Editing a minibinder against pre-16S rRNA nuclease

The target was pre-16S rRNA nuclease from Gammaproteobacteria, possibly a single domain of it: MGWFRQQQVKVLGKEAKVVLSLDYGTKNIGICVAETYTGQTKPLPVIENNSALFGKLNELLEDWKPSLVLIGIPPKIKEDFRDGLIRTKNYFVKELNMKVIEINEDFTSQGLDKDKKKYMKDSYSAELIFQDWFNNKDG

The starting design was an 89-residue minibinder: SEEEEELIEAFEEAMEAFLEAGSVFDDAMEAGEKLSKSERKTFVRRYKAFEKAALKSPSSEDRAIFIAFKFVGDKALEIIEEQDEEDAQ

Computed backbone of the complex, before any changes:
Amino acid sequence: MGWFRQQQVKVLGKEAKVVLSLDYGTKNIGICVAETYTGQTKPLPVIENNSALFGKLNELLEDWKPSLVLIGIPPKIKEDFRDGLIRTKNYFVKELNMKVIEINEDFTSQGLDKDKKKYMKDSYSAELIFQDWFNNKDG
Amino acid sequence: SEEEEELIEAFEEAMEAFLEAGSVFDDAMEAGEKLSKSERKTFVRRYKAFEKAALKSPSSEDRAIFIAFKFVGDKALEIIEEQDEEDAQ
Repeated sequence: MGWFRQQQVKVLGKEAKVVLSLDYGTKNIGICVAETYTGQTKPLPVIENNSALFGKLNELLEDWKPSLVLIGIPPKIKEDFRDGLIRTKNYFVKELNMKVIEINEDFTSQGLDKDKKKYMKDSYSAELIFQDWFNNKDG
Repeated sequence: SEEEEELIEAFEEAMEAFLEAGSVFDDAMEAGEKLSKSERKTFVRRYKAFEKAALKSPSSEDRAIFIAFKFVGDKALEIIEEQDEEDAQ
């Protein structure tokens, strides 16, 4: 059976939702959108972590209308990193009324391709965050 | 609203047209044949229209459906580009 016919059987007539996955960083935030039925992903260009961040997050939510946000939490983070991450999470929760799930990251299990372009590097990390959640959400 | 219903209908039409082009692609690959130049142009146009309609739709499910087809759509584009290059030689 061909590629499109196989995917059509998996997807159509099923309930699927958009998930936004974030790899927070002090300089850049990795971004990936994904769908919850087959687990397909679309990594997006990273967003700079500057004064325009929340405006760009608003645009992203308008474009993709996710029903859920995932944010990766590294195992050990400094206070200023934690403060920035909490502010970003609170923006989603308090200002945008989004459901947010924190995903603990295990950097020793990540295998990023070194040949990937730098401007997408953190977005591939956001893809791994989604894949971890997706593979474990049903137990 | 009427405007939202029109955008959802436009997505469904674009999705159906894209899936028809996908079926043509599947038939060619199963037969071990190249797509015609017309079929390749149709696929590219309909894939672009599918994405555009998904982003315009008020339905987040429509975006999820597009994402679910993104990988196979991009892989098909790679093959189509190879066939275009073969014809140009």

At one end of the site, the binder surrounded target W3 and F4 with nonpolar side chains, while binder D26, D27 and E30 formed salt bridges with target R5. The binder's third helix ran past target Q7, Q8 and V11 toward a patch containing target V18, V33 and W64. Nothing was measured in a lab; every structure and outcome here was computed.

Trial 1 made three edits in the starting design's first helix: L to E at position 19, D to Q at 26 and E to K at 30. The calculation strongly disfavored them and could not place the binder reliably. Binder L19 had touched target Q8, while D26 and E30 had paired with target R5. Losing two negative charges beside that arginine was a plausible cause, though no single edit could be blamed.

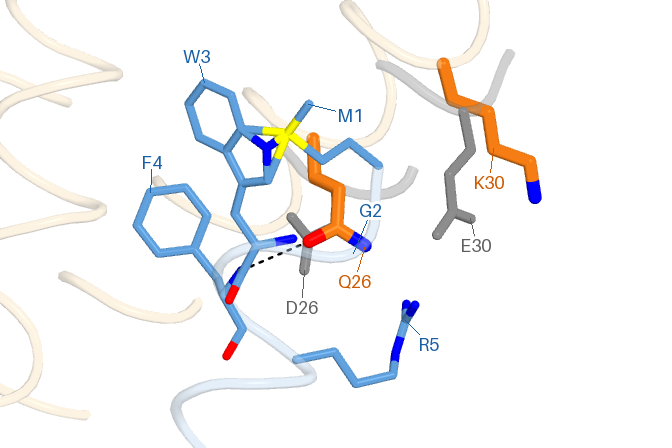
D to Q at 26 and E to K at 30 near target G2 through R5, with old side chains gray, new ones orange and target residues blue. Throughout, dashed lines are the polar contacts of just the one model drawn; the text goes by what most predictions agree on, which may be fewer bonds.

Trial 2, I to R at position 67, reduced predicted binding. From the third helix, the isoleucine had covered a broad target surface including V18, V33, A34 and W64. The variant had no dependable bound structure, but burying a charge against those nonpolar residues was probably costly.

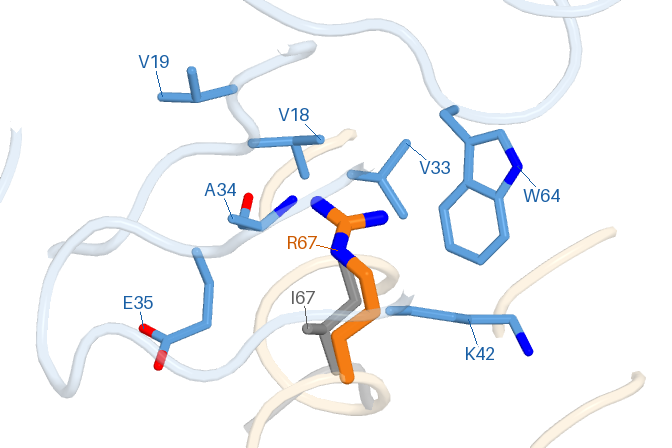
I to R at 67, overlaid on the earlier pose, near target V18, V33, A34 and W64.

In trial 3, F to H at position 69 left predicted binding essentially unchanged. The smaller ring on the third helix still met target Q7 and V11 but lost Q8, suggesting that this contact mattered little.

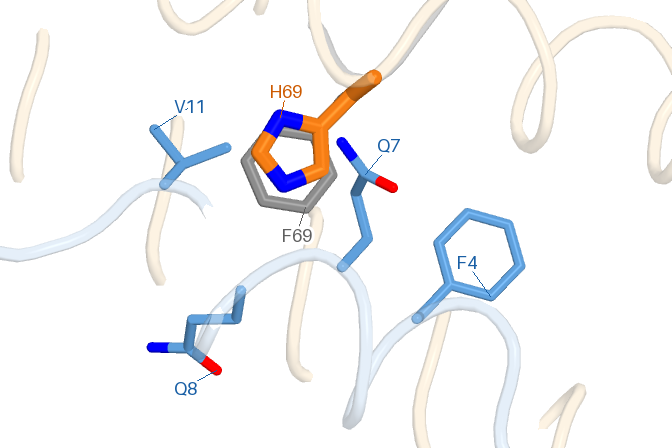
F to H at 69 beside target Q7, Q8 and V11.

Trial 4, D to E at position 26, was disfavored by the calculation. Aspartate had hydrogen-bonded to the backbone of target W3, F4 and R5, at the start of a helix, where exposed NH groups suit an acid. Glutamate, one carbon longer, kept the bonds to W3 and F4 but lost both its hydrogen bond and its salt bridge to R5. Binder S23 also let go of R5, so the extra length seemed to disturb the local fit.

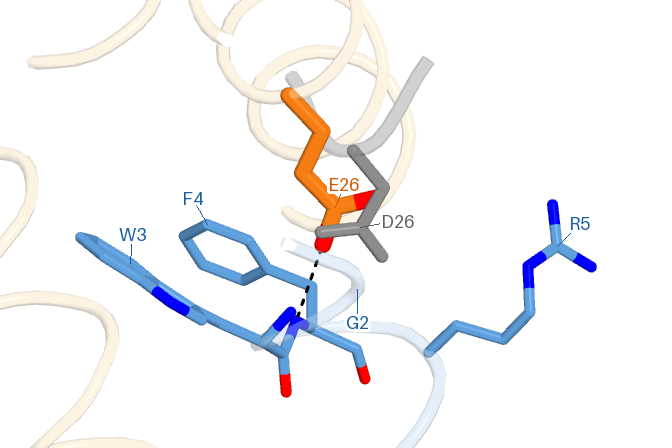
D to E at 26 with target G2, W3, F4 and R5.

Trial 5 changed F to R at position 69, and predicted binding stayed about level. Of the ring's target partners, Q7, Q8 and V11, arginine retained only Q7. An aromatic side chain was apparently dispensable here.

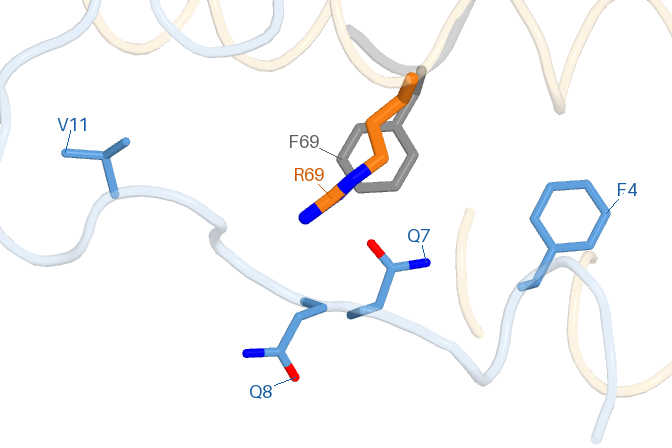
F to R at 69 near target Q7, Q8 and V11.

Trial 6, V to L at position 72, improved predicted binding. Valine had rested against target W3 and F4 from the third helix; leucine kept both and reached Q7, probably filling the space better. Binder E61 and I65 also gained contacts with target Y37. This variant replaced the starting sequence as the working design.

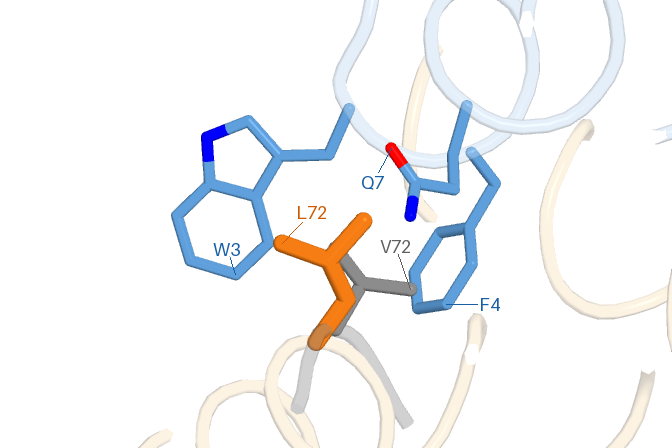
V to L at 72 against target W3, F4 and Q7.

Trial 7 combined V to H at position 24, D to E at 26 and A to G at 68. Predicted binding was greatly reduced, and no trustworthy complex emerged. Binder V24 had made no steady target contact, D26 had held the target backbone, and A68 had touched target V11 and E35. Glycine may have loosened the third helix, but the effects could not be separated.

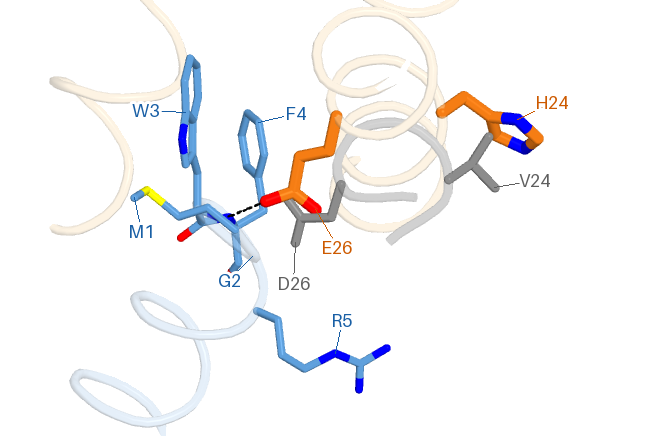
D to E at 26 and V to H at 24, with target M1 through R5.

Trial 8 changed E to M at position 51, which the calculation disfavored. This second-helix glutamate had formed a salt bridge with target K42, whereas methionine found no lasting partner. The lost charge pair was the likely cost.

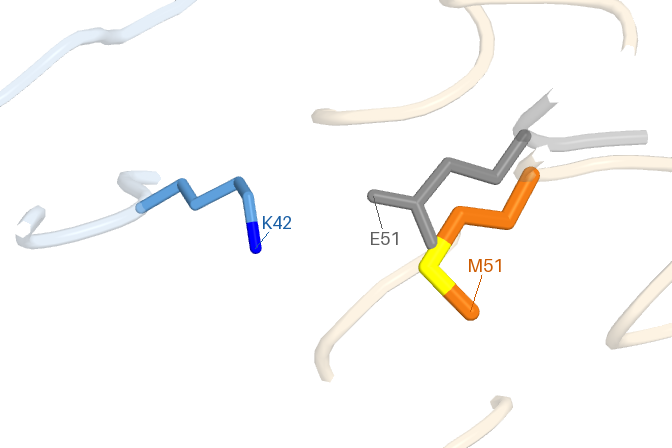
E to M at 51 near target K42.

In trial 9, L to M at position 72 sharply reduced predicted binding. Methionine reached the same target residues, W3, F4 and Q7, although the binder lost its contacts with target Y37 and binder F69 parted from target V11. Branched leucine may have fitted better than a flexible chain, but the contacts did not clearly explain so large a drop.

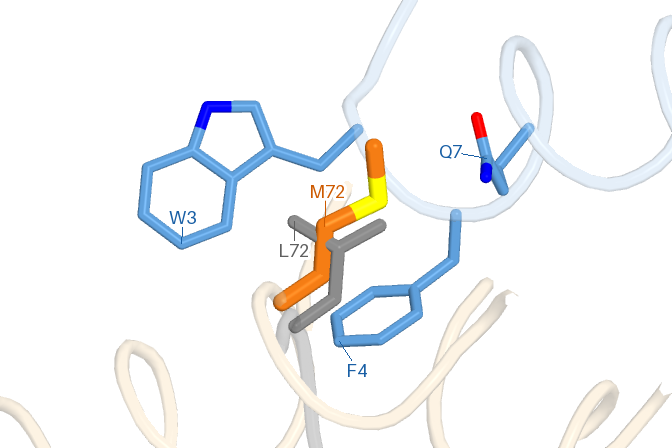
L to M at 72 beside target W3, F4 and Q7.

Trial 10 brought together L to T at position 19, D to L at 26 and F to H at 69, and the set was disfavored by the calculation. Position 19 shifted from target Q8 to R5, while binder L26 and H69 made no steady target contact. Leucine's side chain cannot accept hydrogen bonds as aspartate had, making it a likely but unproven contributor.

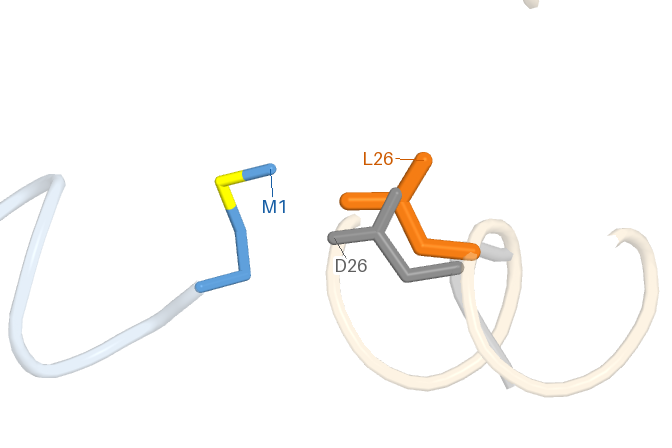
D to L at 26 near target M1, with the old binder overlaid on the new pose.

Trial 11, L to Q at position 55, was strongly disfavored by the calculation. Leucine had leaned on target W64 from the second helix, whereas glutamine only grazed target D63 and W64. A polar amide was presumably a poorer cover for the tryptophan ring.

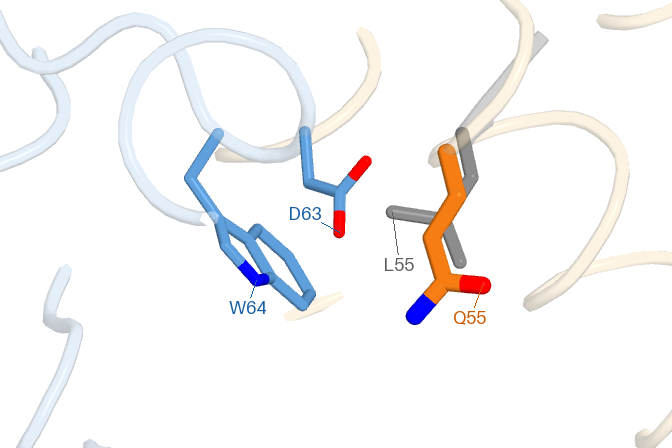
L to Q at 55 next to target D63 and W64.

With R to M at position 63 in trial 12, predicted binding fell steeply. This third-helix arginine had hydrogen-bonded to the backbone of target D63 and lain along W64 and K65. Methionine touched target V18 and W64 but lost the bond, and binder L55 also lost W64. Removing a positive charge near target K65 apparently could not make up for these losses.

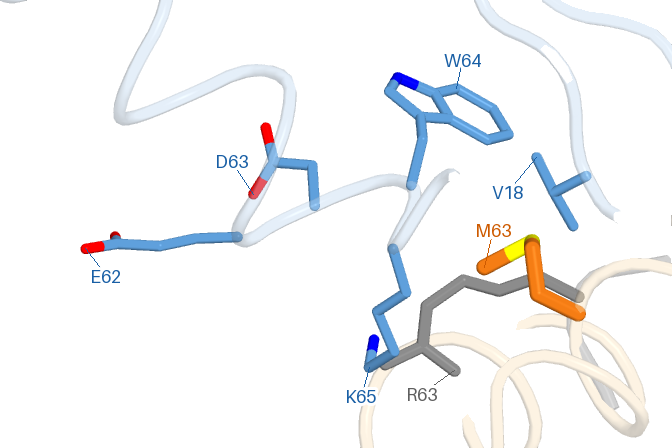
R to M at 63 among target V18, D63, W64 and K65.

Trial 13 repeated D to E at position 26, now with binder L72 present, and predicted binding was about unchanged. Binder positions 23 and 26 again lost target R5, but this time binder E16 formed a salt bridge with it and L19 met target F4 and R5. That compensation may explain the difference from trial 4. The working design kept D26.

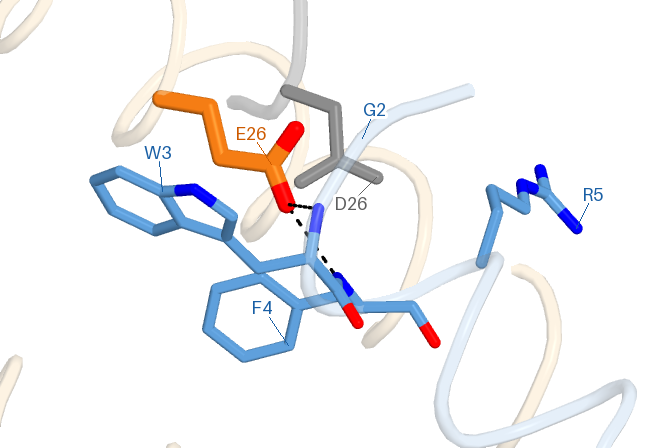
D to E at 26 beside target G2 through R5.

Trial 14, D to R at position 26, greatly reduced predicted binding and left the binder's placement uncertain. Arginine could not accept hydrogen bonds from the target backbone as aspartate had, and its charge probably repelled target R5.

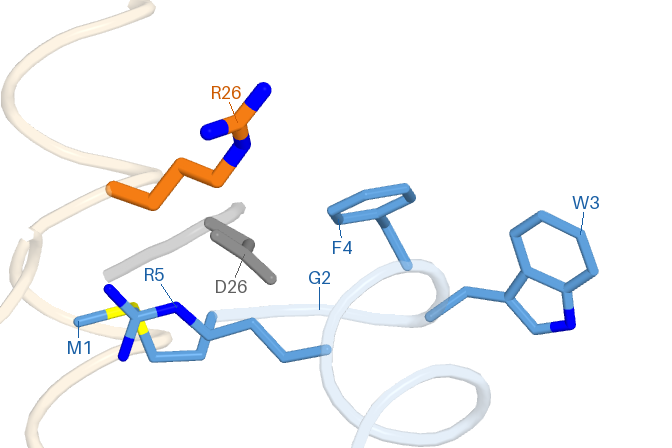
D to R at 26 with target M1 through R5.

Trial 15 changed A to Y at position 76, and the calculation heavily disfavored it. Both side chains touched target F4 from the third helix, but with tyrosine, binder F25 lost target W3 and F4, and binder D26 no longer nestled against W3. The large ring seemed to crowd out the first helix.

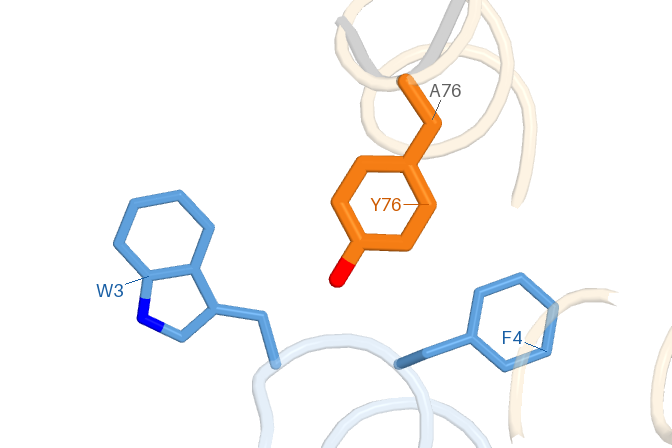
A to Y at 76 near target W3 and F4.

In trial 16, R to K at position 63 greatly improved predicted binding. Lysine preserved the hydrogen bond to the backbone of target D63 and the contacts with W64 and K65, and also settled against D63. Its charge no longer sat close to target K65, so it plausibly eased repulsion while keeping the bond that methionine had lost. The target Y37 contacts disappeared, suggesting that they were not essential. K63 joined L72 in the working design.

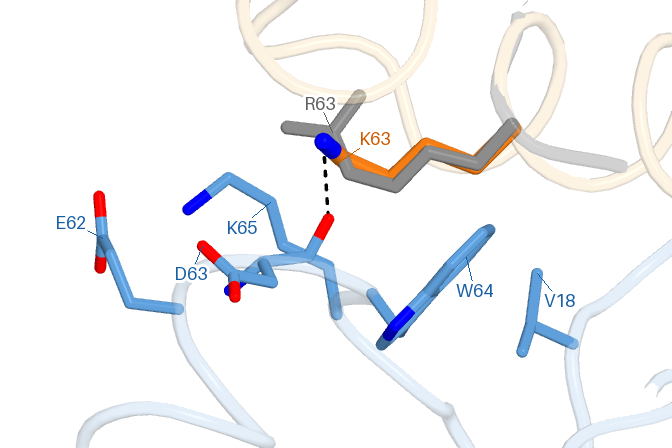
R to K at 63 among target V18, D63, W64 and K65.

Trial 17 made three third-helix edits, E to Q at position 61, A to S at 68 and K to S at 70, which together were favored by the calculation. Where glutamate had only brushed a target loop, Q61 hydrogen-bonded to the backbone of target K14 and A16 and touched E15. Binder S68 kept alanine's contacts, and S70 stayed against target K42 without lysine's like charge. Either the new bonds or the reduced repulsion could have helped, and all three edits entered the working design.

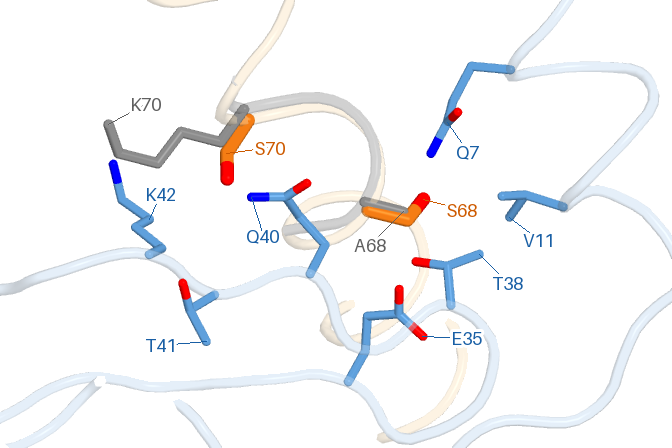
A to S at 68 and K to S at 70, with target Q7, V11, E35 and K42.

Trial 18 combined S to E at position 23, K to R at 63 and S to G at 68, and predicted binding was reduced. Binder E23 lost serine's hydrogen bonds to target R5, R63 brought positive charge back near target K65, and G68 lost target V11 and E35. Any of these could have contributed.

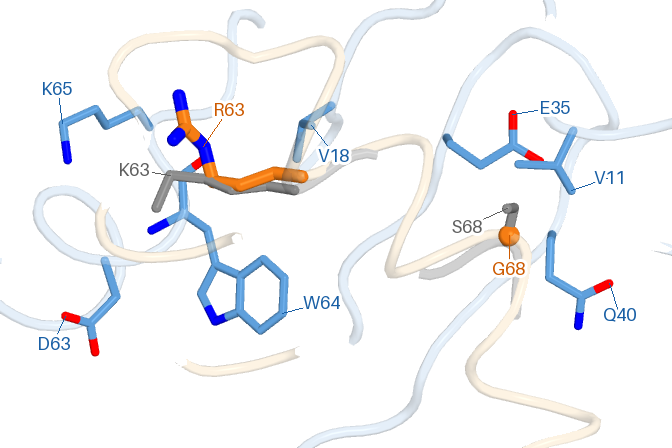
K to R at 63 and S to G at 68, with target V11, E35, D63, W64 and K65.

Trial 19, E to D at position 30, made no appreciable difference to predicted binding. The shorter acid kept the salt bridge with target R5 but lost the hydrogen bond to the backbone of target G2, suggesting that charge mattered more than reach. The working design retained E30.

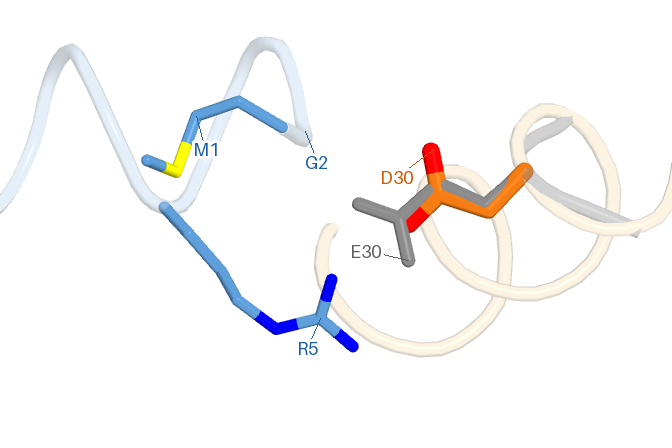
E to D at 30 near target M1, G2 and R5.

The best design overall came from trial 17 and carried Q61, K63, S68, S70 and L72, with predicted binding greatly improved over the start: SEEEEELIEAFEEAMEAFLEAGSVFDDAMEAGEKLSKSERKTFVRRYKAFEKAALKSPSSQDKAIFISFSFLGDKALEIIEEQDEEDAQ

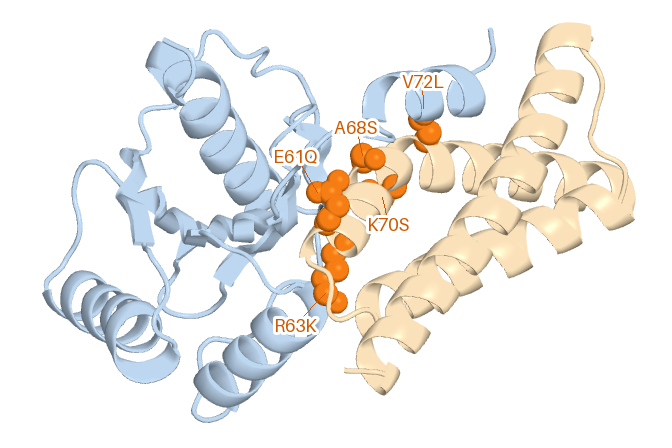
The final complex, with the target pale blue, the binder pale orange and side chains that differ from the start as orange spheres.

Around target W3 and F4, the predictions favored a close nonpolar fit, with leucine at binder position 72 and a small residue at 76 that left room for binder F25. They favored an acid at 26, most dependably aspartate, to meet the start of the target helix, and acids at 30 and 51 facing target R5 and K42. Around target W64, they favored nonpolar side chains at 55 and 67, with lysine at 63 bonding to the backbone. Neutral polar residues at 61, 68 and 70 were favored as a group, while 69 tolerated histidine or arginine. The changes to avoid, by these predictions, were arginine at 26 or 67, methionine at 51, 63 or 72, a polar amide at 55 and a bulky ring at 76.